# Mutational analysis of a minibinder against a bacterial HEPN domain protein

The target was a bacterial HEPN domain-containing protein, of which the sequence studied may represent a single domain. Its binding site was formed by helices and adjoining loops, and included both nonpolar and charged side chains.

Target sequence: MMMDHSTEAAGASCPECGAPAVDGMTCSEQFGVVLAWEAHDPELAAEHFLTVACYNLQHPAQFTDEALGWLRAAVIDHLDSGRPVADIRRQAASGFQGKKRVLRKEADRQPVLRHWRMTIADVCLPDRPEGAAERVRAWAAAIRSEL

Starting sequence of the 94-residue minibinder: MYIVKHDGYQLKVIDVKNEEELKKIDVKKILEEVVKGGVNVLIIHNFDSEEELEKLYEKLKEVIKEYKEKDYDGYPKLERVKNGIVIQSPLFFG

Predicted starting complex, target first:
Amino acid sequence: MMMDHSTEAAGASCPECGAPAVDGMTCSEQFGVVLAWEAHDPELAAEHFLTVACYNLQHPAQFTDEALGWLRAAVIDHLDSGRPVADIRRQAASGFQGKKRVLRKEADRQPVLRHWRMTIADVCLPDRPEGAAERVRAWAAAIRSEL
Amino acid sequence: MYIVKHDGYQLKVIDVKNEEELKKIDVKKILEEVVKGGVNVLIIHNFDSEEELEKLYEKLKEVIKEYKEKDYDGYPKLERVKNGIVIQSPLFFG
């Protein structure tokens, strides 16, 4: 099942985003670390939308095609046109009210490795929270260039 | 110990001064804020002991399992980090 995989996964790259382990942490744990850094870094906290969006765009198997399409468009609008995050969130809340699903059923999730120029591992540098906001912005730009 | 709440616009920090305040933390209310209440990320950080972190983490896991079993449209993601717990909204827009 997955018992020995948790140890091997901590030492191996993510089978979906390709991020290598950092300090024995999986890409999901690295994402959690960057989110925790926001508590003491206002510049990083200001990039919260991009941090979450970049991570989710690199882990598409869990999302419906419609949700991914919305996320891709939202990131493009934000980066290219400066669309405020508040407007993006209101549109998402309106658009996914009712029966539109964000997550795929687990049985339908088929992770496929994609090679990205930057991943969460390029943001979650070991014991280096300084400059993380700039690294998130670079991460978003790299993703944008590959959309 | 403190709780950080991100609503996508701003960060709010709430101090938790002692274990009695920690015991007043309503896990279900916290998770409802993340699921329905507009909190994108909730972080509980700077635990006094690893044992208290583990107890809260396991309690959160059990409650999140209830959301998943109810076929809820998305359920919170729970991550354990050094000296803390991160709870993320199922919404993909941060």

Nothing was measured in the laboratory: all structures were computed, and each effect was judged from the predicted interface. In each trial, a script introduced mutations into the current lead, meaning the best design up to that point.

## 1. V81->A/F93->T

Modeling suggested that, upon V81->A/F93->T, the binder retained its affinity for the target. Alanine at position 81, in strand 4, still lay against target G32 and V33. In the binder's C-terminal loop, F93 had occupied a hydrophobic pocket lined by target F49, W70, L71, A74, A92 and F96, whereas threonine reached only F49. The contacts did not explain why this loss was tolerated. The starting design remained the current lead.

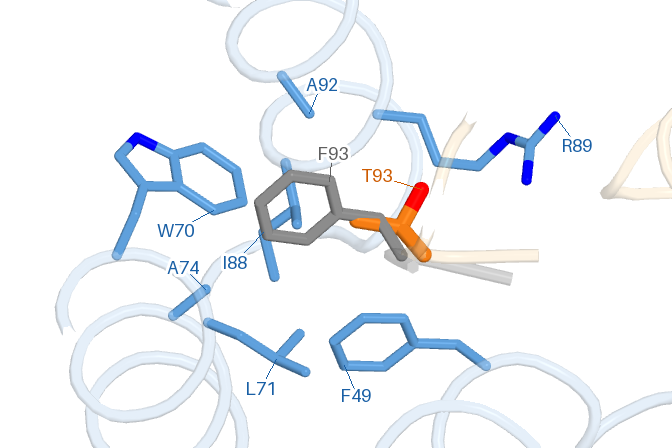
Binder F93->T, with the old side chain in gray, the new one in orange and target residues, including F49, W70 and L71, in blue. Here and below, any dashes link polar atoms that lie close in one sampled model; a bond that most other predictions lack is treated as absent in the text.

## 2. V81->W

V81->W in the binder, when compared with the current lead, produced roughly equivalent predicted binding. Tryptophan kept the contacts of valine with target G32 and V33 and extended to E29 and A36, while binder Y2 lost its hydrogen bond to target H40. Since alanine had also been tolerated, side-chain size appeared to matter little here. The mutation was not kept.

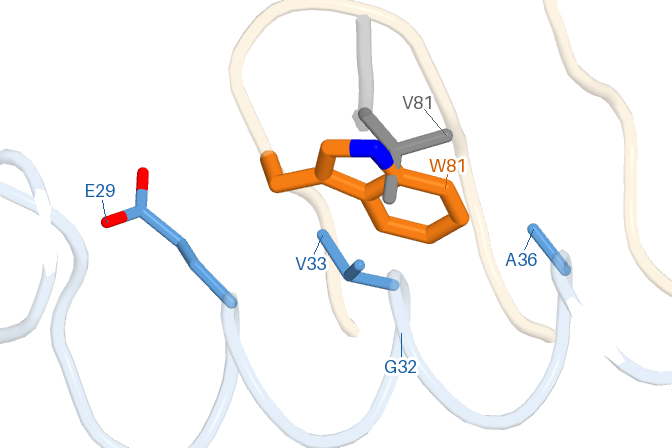
Binder V81->W beside target E29, G32, V33 and A36.

## 3. H6->Y/V86->I

Benchmarked against the current lead, the H6->Y/V86->I variant ranked far lower for predicted binding. Binder H6, in strand 1, had rested against target H48, and binder V86, in strand 5, against target G32 and L35. The variant could not be placed reliably on the target, so its contacts were unknown. Either larger side chain may have crowded the interface, and both were discarded.

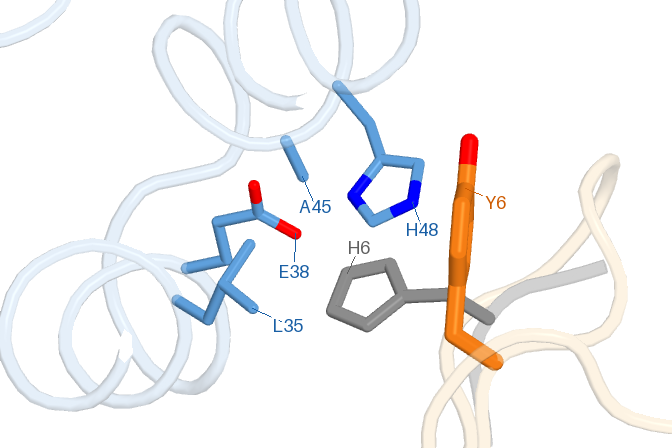
Binder H6->Y with target L35, E38, A45 and H48.

## 4. H6->F/E79->D

For the binder in complex with the target, H6->F/E79->D was predicted to be a strongly affinity-reducing change. Again, no dependable arrangement emerged. Phenylalanine removed the polar ring beside target H48, and aspartate shortened the strand 4 side chain that had hydrogen-bonded to target S28. A second large loss accompanying a bulkier ring at position 6 suggested a preference for histidine, although neither trial isolated it. The current lead was unchanged.

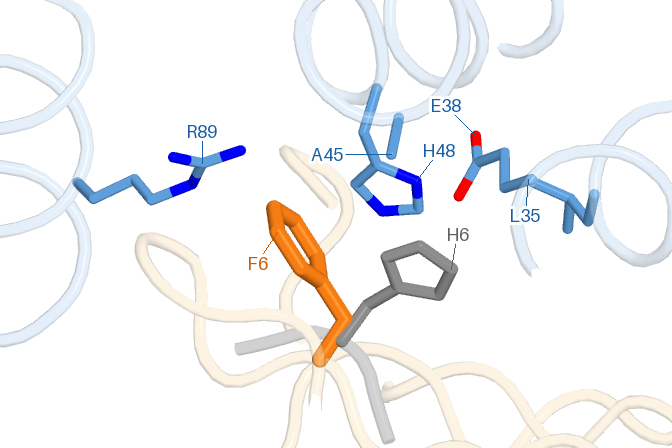
Binder H6->F with target L35, E38, A45, H48 and R89.

## 5. R80->K

When the binder underwent R80->K, its complex with the target was expected to form about as readily. Arginine and lysine at this strand 4 position both only grazed target E29. Exchanging one positive side chain for another so lightly engaged presumably altered little, and arginine was retained.

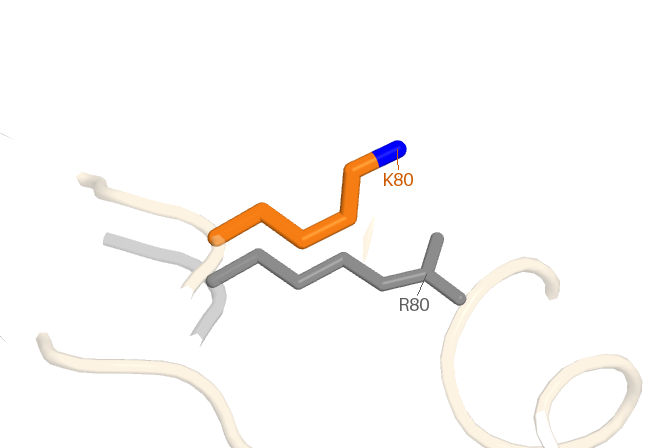
Binder R80->K, with no target residue near enough to be drawn.

## 6. Y9->E/F92->P

Modeling suggested that, upon Y9->E/F92->P, the binder gained affinity for the target. Both positions lay in loops. Y9 had contacted target A86 and R89, whereas glutamate kept only A86. Proline preserved the backbone hydrogen bond from position 92 to target N56 and the packing against F63, A67 and L71, but gave up V102.

Elsewhere, the backbone of binder D7 gained a hydrogen bond to target R89, while binder K77 lost its bond to target Q62. Proline may have stiffened the loop in a suitable shape, but its effect could not be separated from that of glutamate. This variant became the current lead.

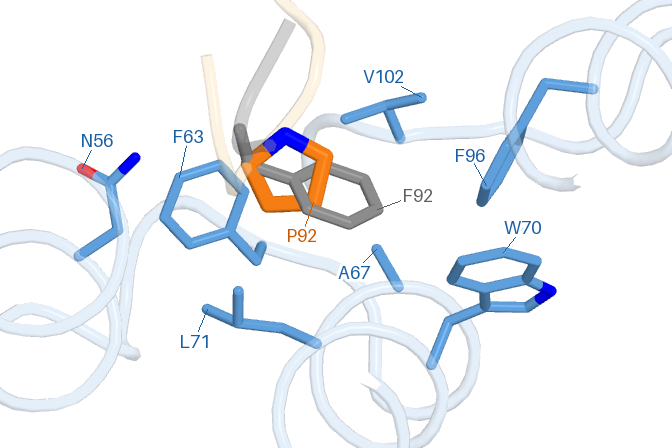
Binder F92->P among target residues including N56, F63, A67, L71 and V102.

## 7. F93->G

F93->G in the binder, when compared with the current lead, produced essentially equivalent computed binding. Phenylalanine had nestled among target F49, W70, L71, I88, R89 and A92, whereas glycine merely brushed the pocket. Together with the earlier threonine variant, this implied that the prediction depended little on the ring, despite its extensive packing. F93 stayed in place.

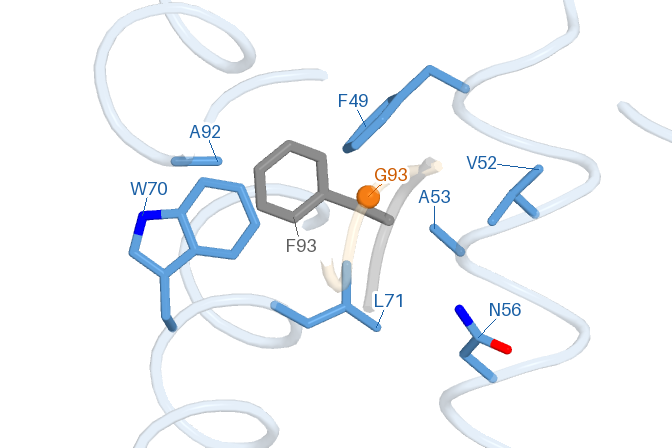
Binder F93->G with target residues including F49, V52, W70 and L71.

## 8. D73->N/G74->K

Benchmarked against the current lead, the D73->N/G74->K variant ranked about equally for predicted binding. In this binder loop, D73 had only skimmed the target and G74 had made no lasting contact. Asparagine lay against target R101 and hydrogen-bonded to the backbone of K100, V102 and L103, while lysine bonded to the backbone of target F96. Why these additions brought no gain was unclear, and the pair was not adopted.

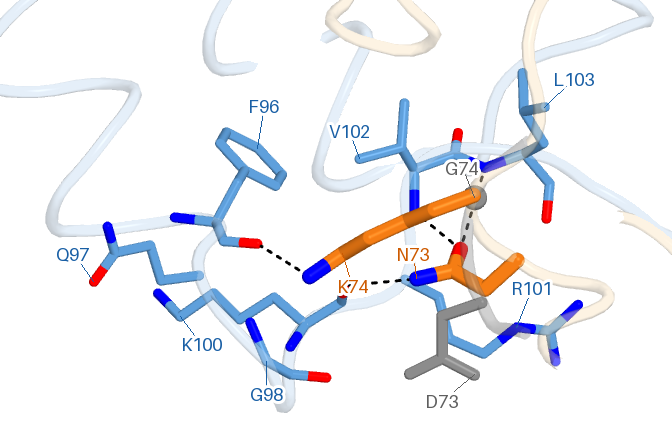
Binder D73->N/G74->K beside target residues including F96, K100, R101, V102 and L103.

## 9. D73->S/Y75->V

For the binder in complex with the target, D73->S/Y75->V was modeled as an affinity-reducing change. Serine, like the aspartate it replaced, made only marginal contact. In the same loop, Y75 had leaned on target L103 and hydrogen-bonded to E106 and R109, but valine, shorter and without a hydroxyl, scarcely reached L103. Removal of the tyrosine therefore seemed the likelier cause, though it was not tested alone. Both mutations were dropped.

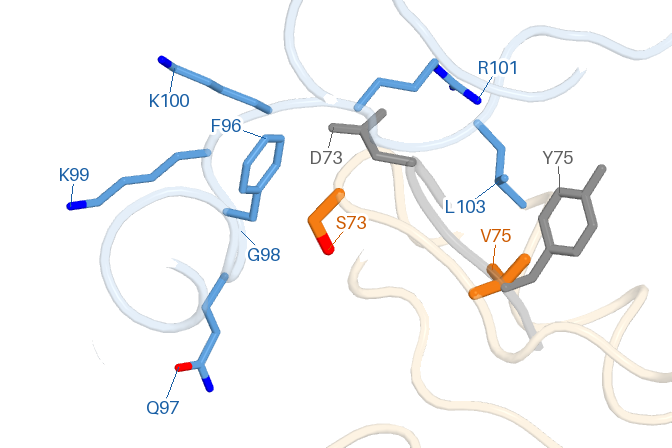
Binder D73->S/Y75->V with target residues including K99, K100, R101 and L103.

## 10. L11->Q/L91->D

When the binder underwent L11->Q/L91->D, its complex with the target was expected to form more readily. In strand 2, the packing of L11 against target E38 and A39 gave way to a hydrogen bond from glutamine to the E38 backbone. In the C-terminal loop, L91 had touched target F96, whereas aspartate formed a salt bridge with target R89. Nearby, the backbone of binder F93 and G94 gained hydrogen bonds to target R89 and H48, respectively. Either new polar pairing could have contributed, and both mutations entered the current lead.

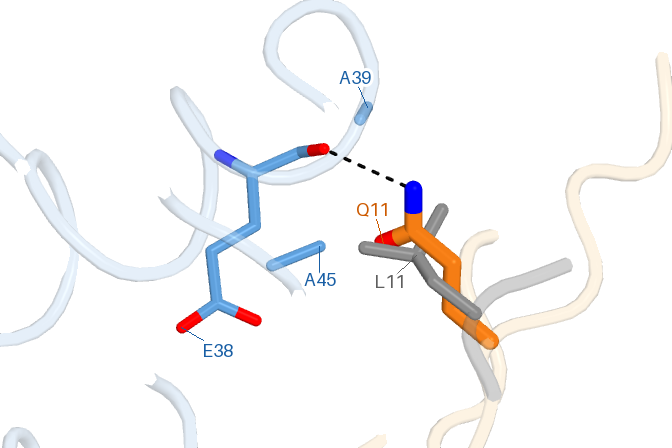
Binder L11->Q beside target E38, A39 and A45.

## 11. Y72->D

Modeling suggested that, upon Y72->D, the binder gained affinity for the target. The loop tyrosine had made only glancing contact with target R101, whereas aspartate formed salt bridges with both R101 and K105. As the sole mutation, it could be credited with the gain, most plausibly because its negative charge complemented this basic target loop. It was carried forward.

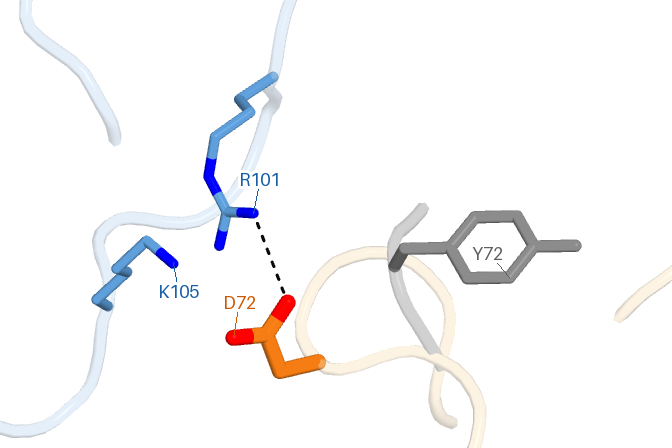
Binder Y72->D with target R101 and K105, the old binder superimposed on the new pose.

## 12. V13->P/D91->T

V13->P/D91->T in the binder, when compared with the current lead, produced much looser predicted binding. Threonine lost the salt bridge from position 91 to target R89, and proline lost the faint contact of V13 with target A39. Lacking a backbone amide hydrogen, proline may also have disturbed strand 2. The decline could thus have reflected lost charge pairing, a distorted fold or both, and the variant was rejected.

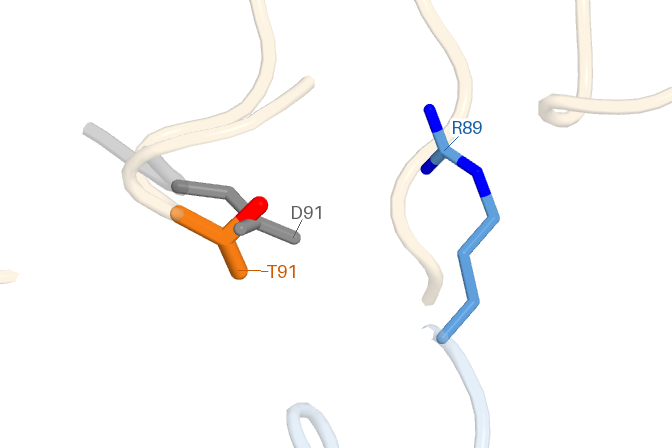
Binder D91->T with target R89.

## 13. V41->A

Benchmarked against the current lead, the V41->A variant ranked lower for predicted binding. Valine in strand 3 had pressed against target H48, which alanine hardly reached. The branched side chain probably filled space that a single methyl group could not, and valine was kept.

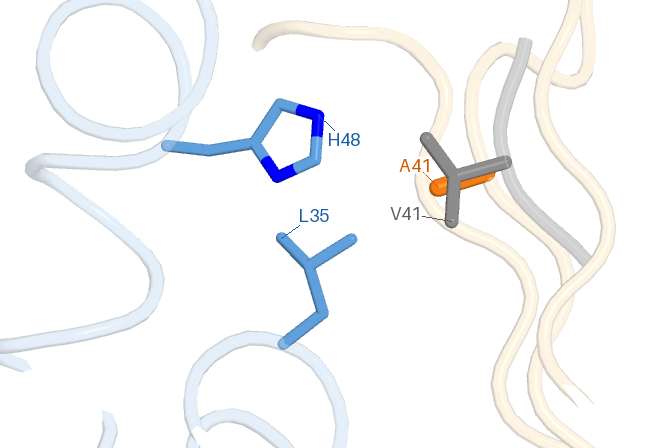
Binder V41->A beside target L35 and H48.

## 14. D73->N/G84->R

For the binder in complex with the target, D73->N/G84->R was predicted to be an affinity-enhancing change. In the current lead, D73 already contacted target R101 and hydrogen-bonded to the backbone of V102 and L103. Asparagine, whose amide can also donate hydrogen bonds, added the backbone of target K100. In strand 5, arginine lay against target A36, where glycine had made no stable contact, and nearby binder K82 gained a salt bridge with target D23.

Because D73->N had brought no gain alongside G74->K, arginine may have mattered, but the rest of the binder had also changed since that trial. Both mutations were adopted.

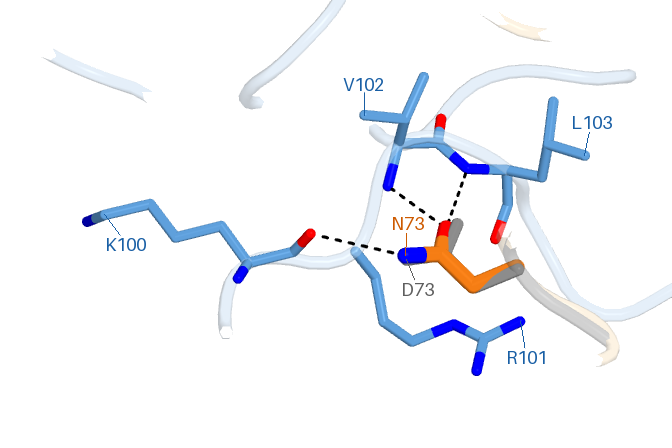
Binder D73->N beside target K100, R101, V102 and L103.

## 15. K77->L

When the binder underwent K77->L, its complex with the target was expected to form far less readily. The strand 4 lysine had hydrogen-bonded to target Q62, which a leucine side chain cannot do, and the variant had no reliable placement. A polar or charged residue seemed important here, although that bond alone was an incomplete explanation, since trial 6 had improved while losing it. Lysine was retained.

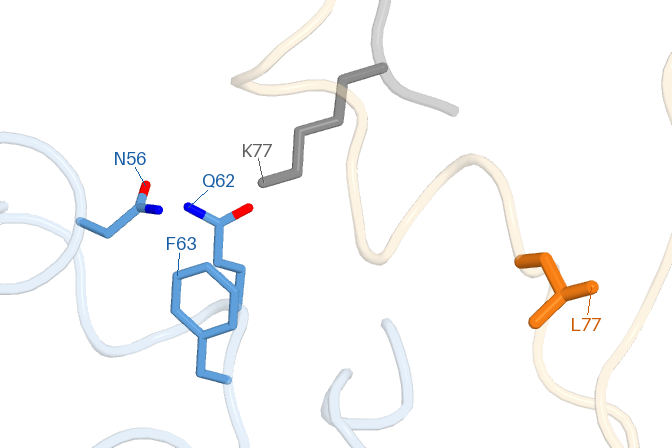
Binder K77->L with target N56, Q62 and F63, the variant superimposed on the earlier design's pose.

## The final design and the preferences of the target

The best design came from trial 14 and carried Y9->E/L11->Q/Y72->D/D73->N/G84->R/L91->D/F92->P. It ranked far above the starting design for predicted binding, and its interface was modeled with confidence.

Final sequence: MYIVKHDGEQQKVIDVKNEEELKKIDVKKILEEVVKGGVNVLIIHNFDSEEELEKLYEKLKEVIKEYKEKDDNGYPKLERVKNRIVIQSPDPFG

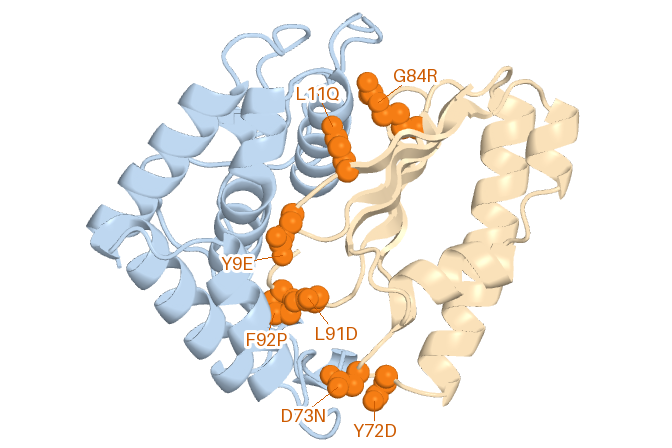
The whole final complex, with the target in pale blue, the binder in pale orange and side chains that differ from the start as orange spheres.

The predictions most clearly favored three binder residues whose positions were mutated alone: an acidic D72 facing target R101 and K105, a branched nonpolar V41 against target H48, and K77 near target Q62. Paired mutations gave less direct support to H6 beside target H48, Y75 reaching target E106 and R109, and an acidic D91 opposite target R89. Binder Q11 and N73, both amides bonded to the target backbone, belonged to favorable pairs, as did E9, R84 and P92.

The predictions disfavored alanine at binder position 41 and leucine at 77, along with pairs that placed a larger aromatic ring at 6, removed the tyrosine at 75, or combined a strand 2 proline with a neutral residue at 91. Side-chain bulk at 81 and 93 mattered little. Overall, they favored a binder that preserved the fit of its strands against the target's helices while its loops supplied complementary charges and hydrogen bonds.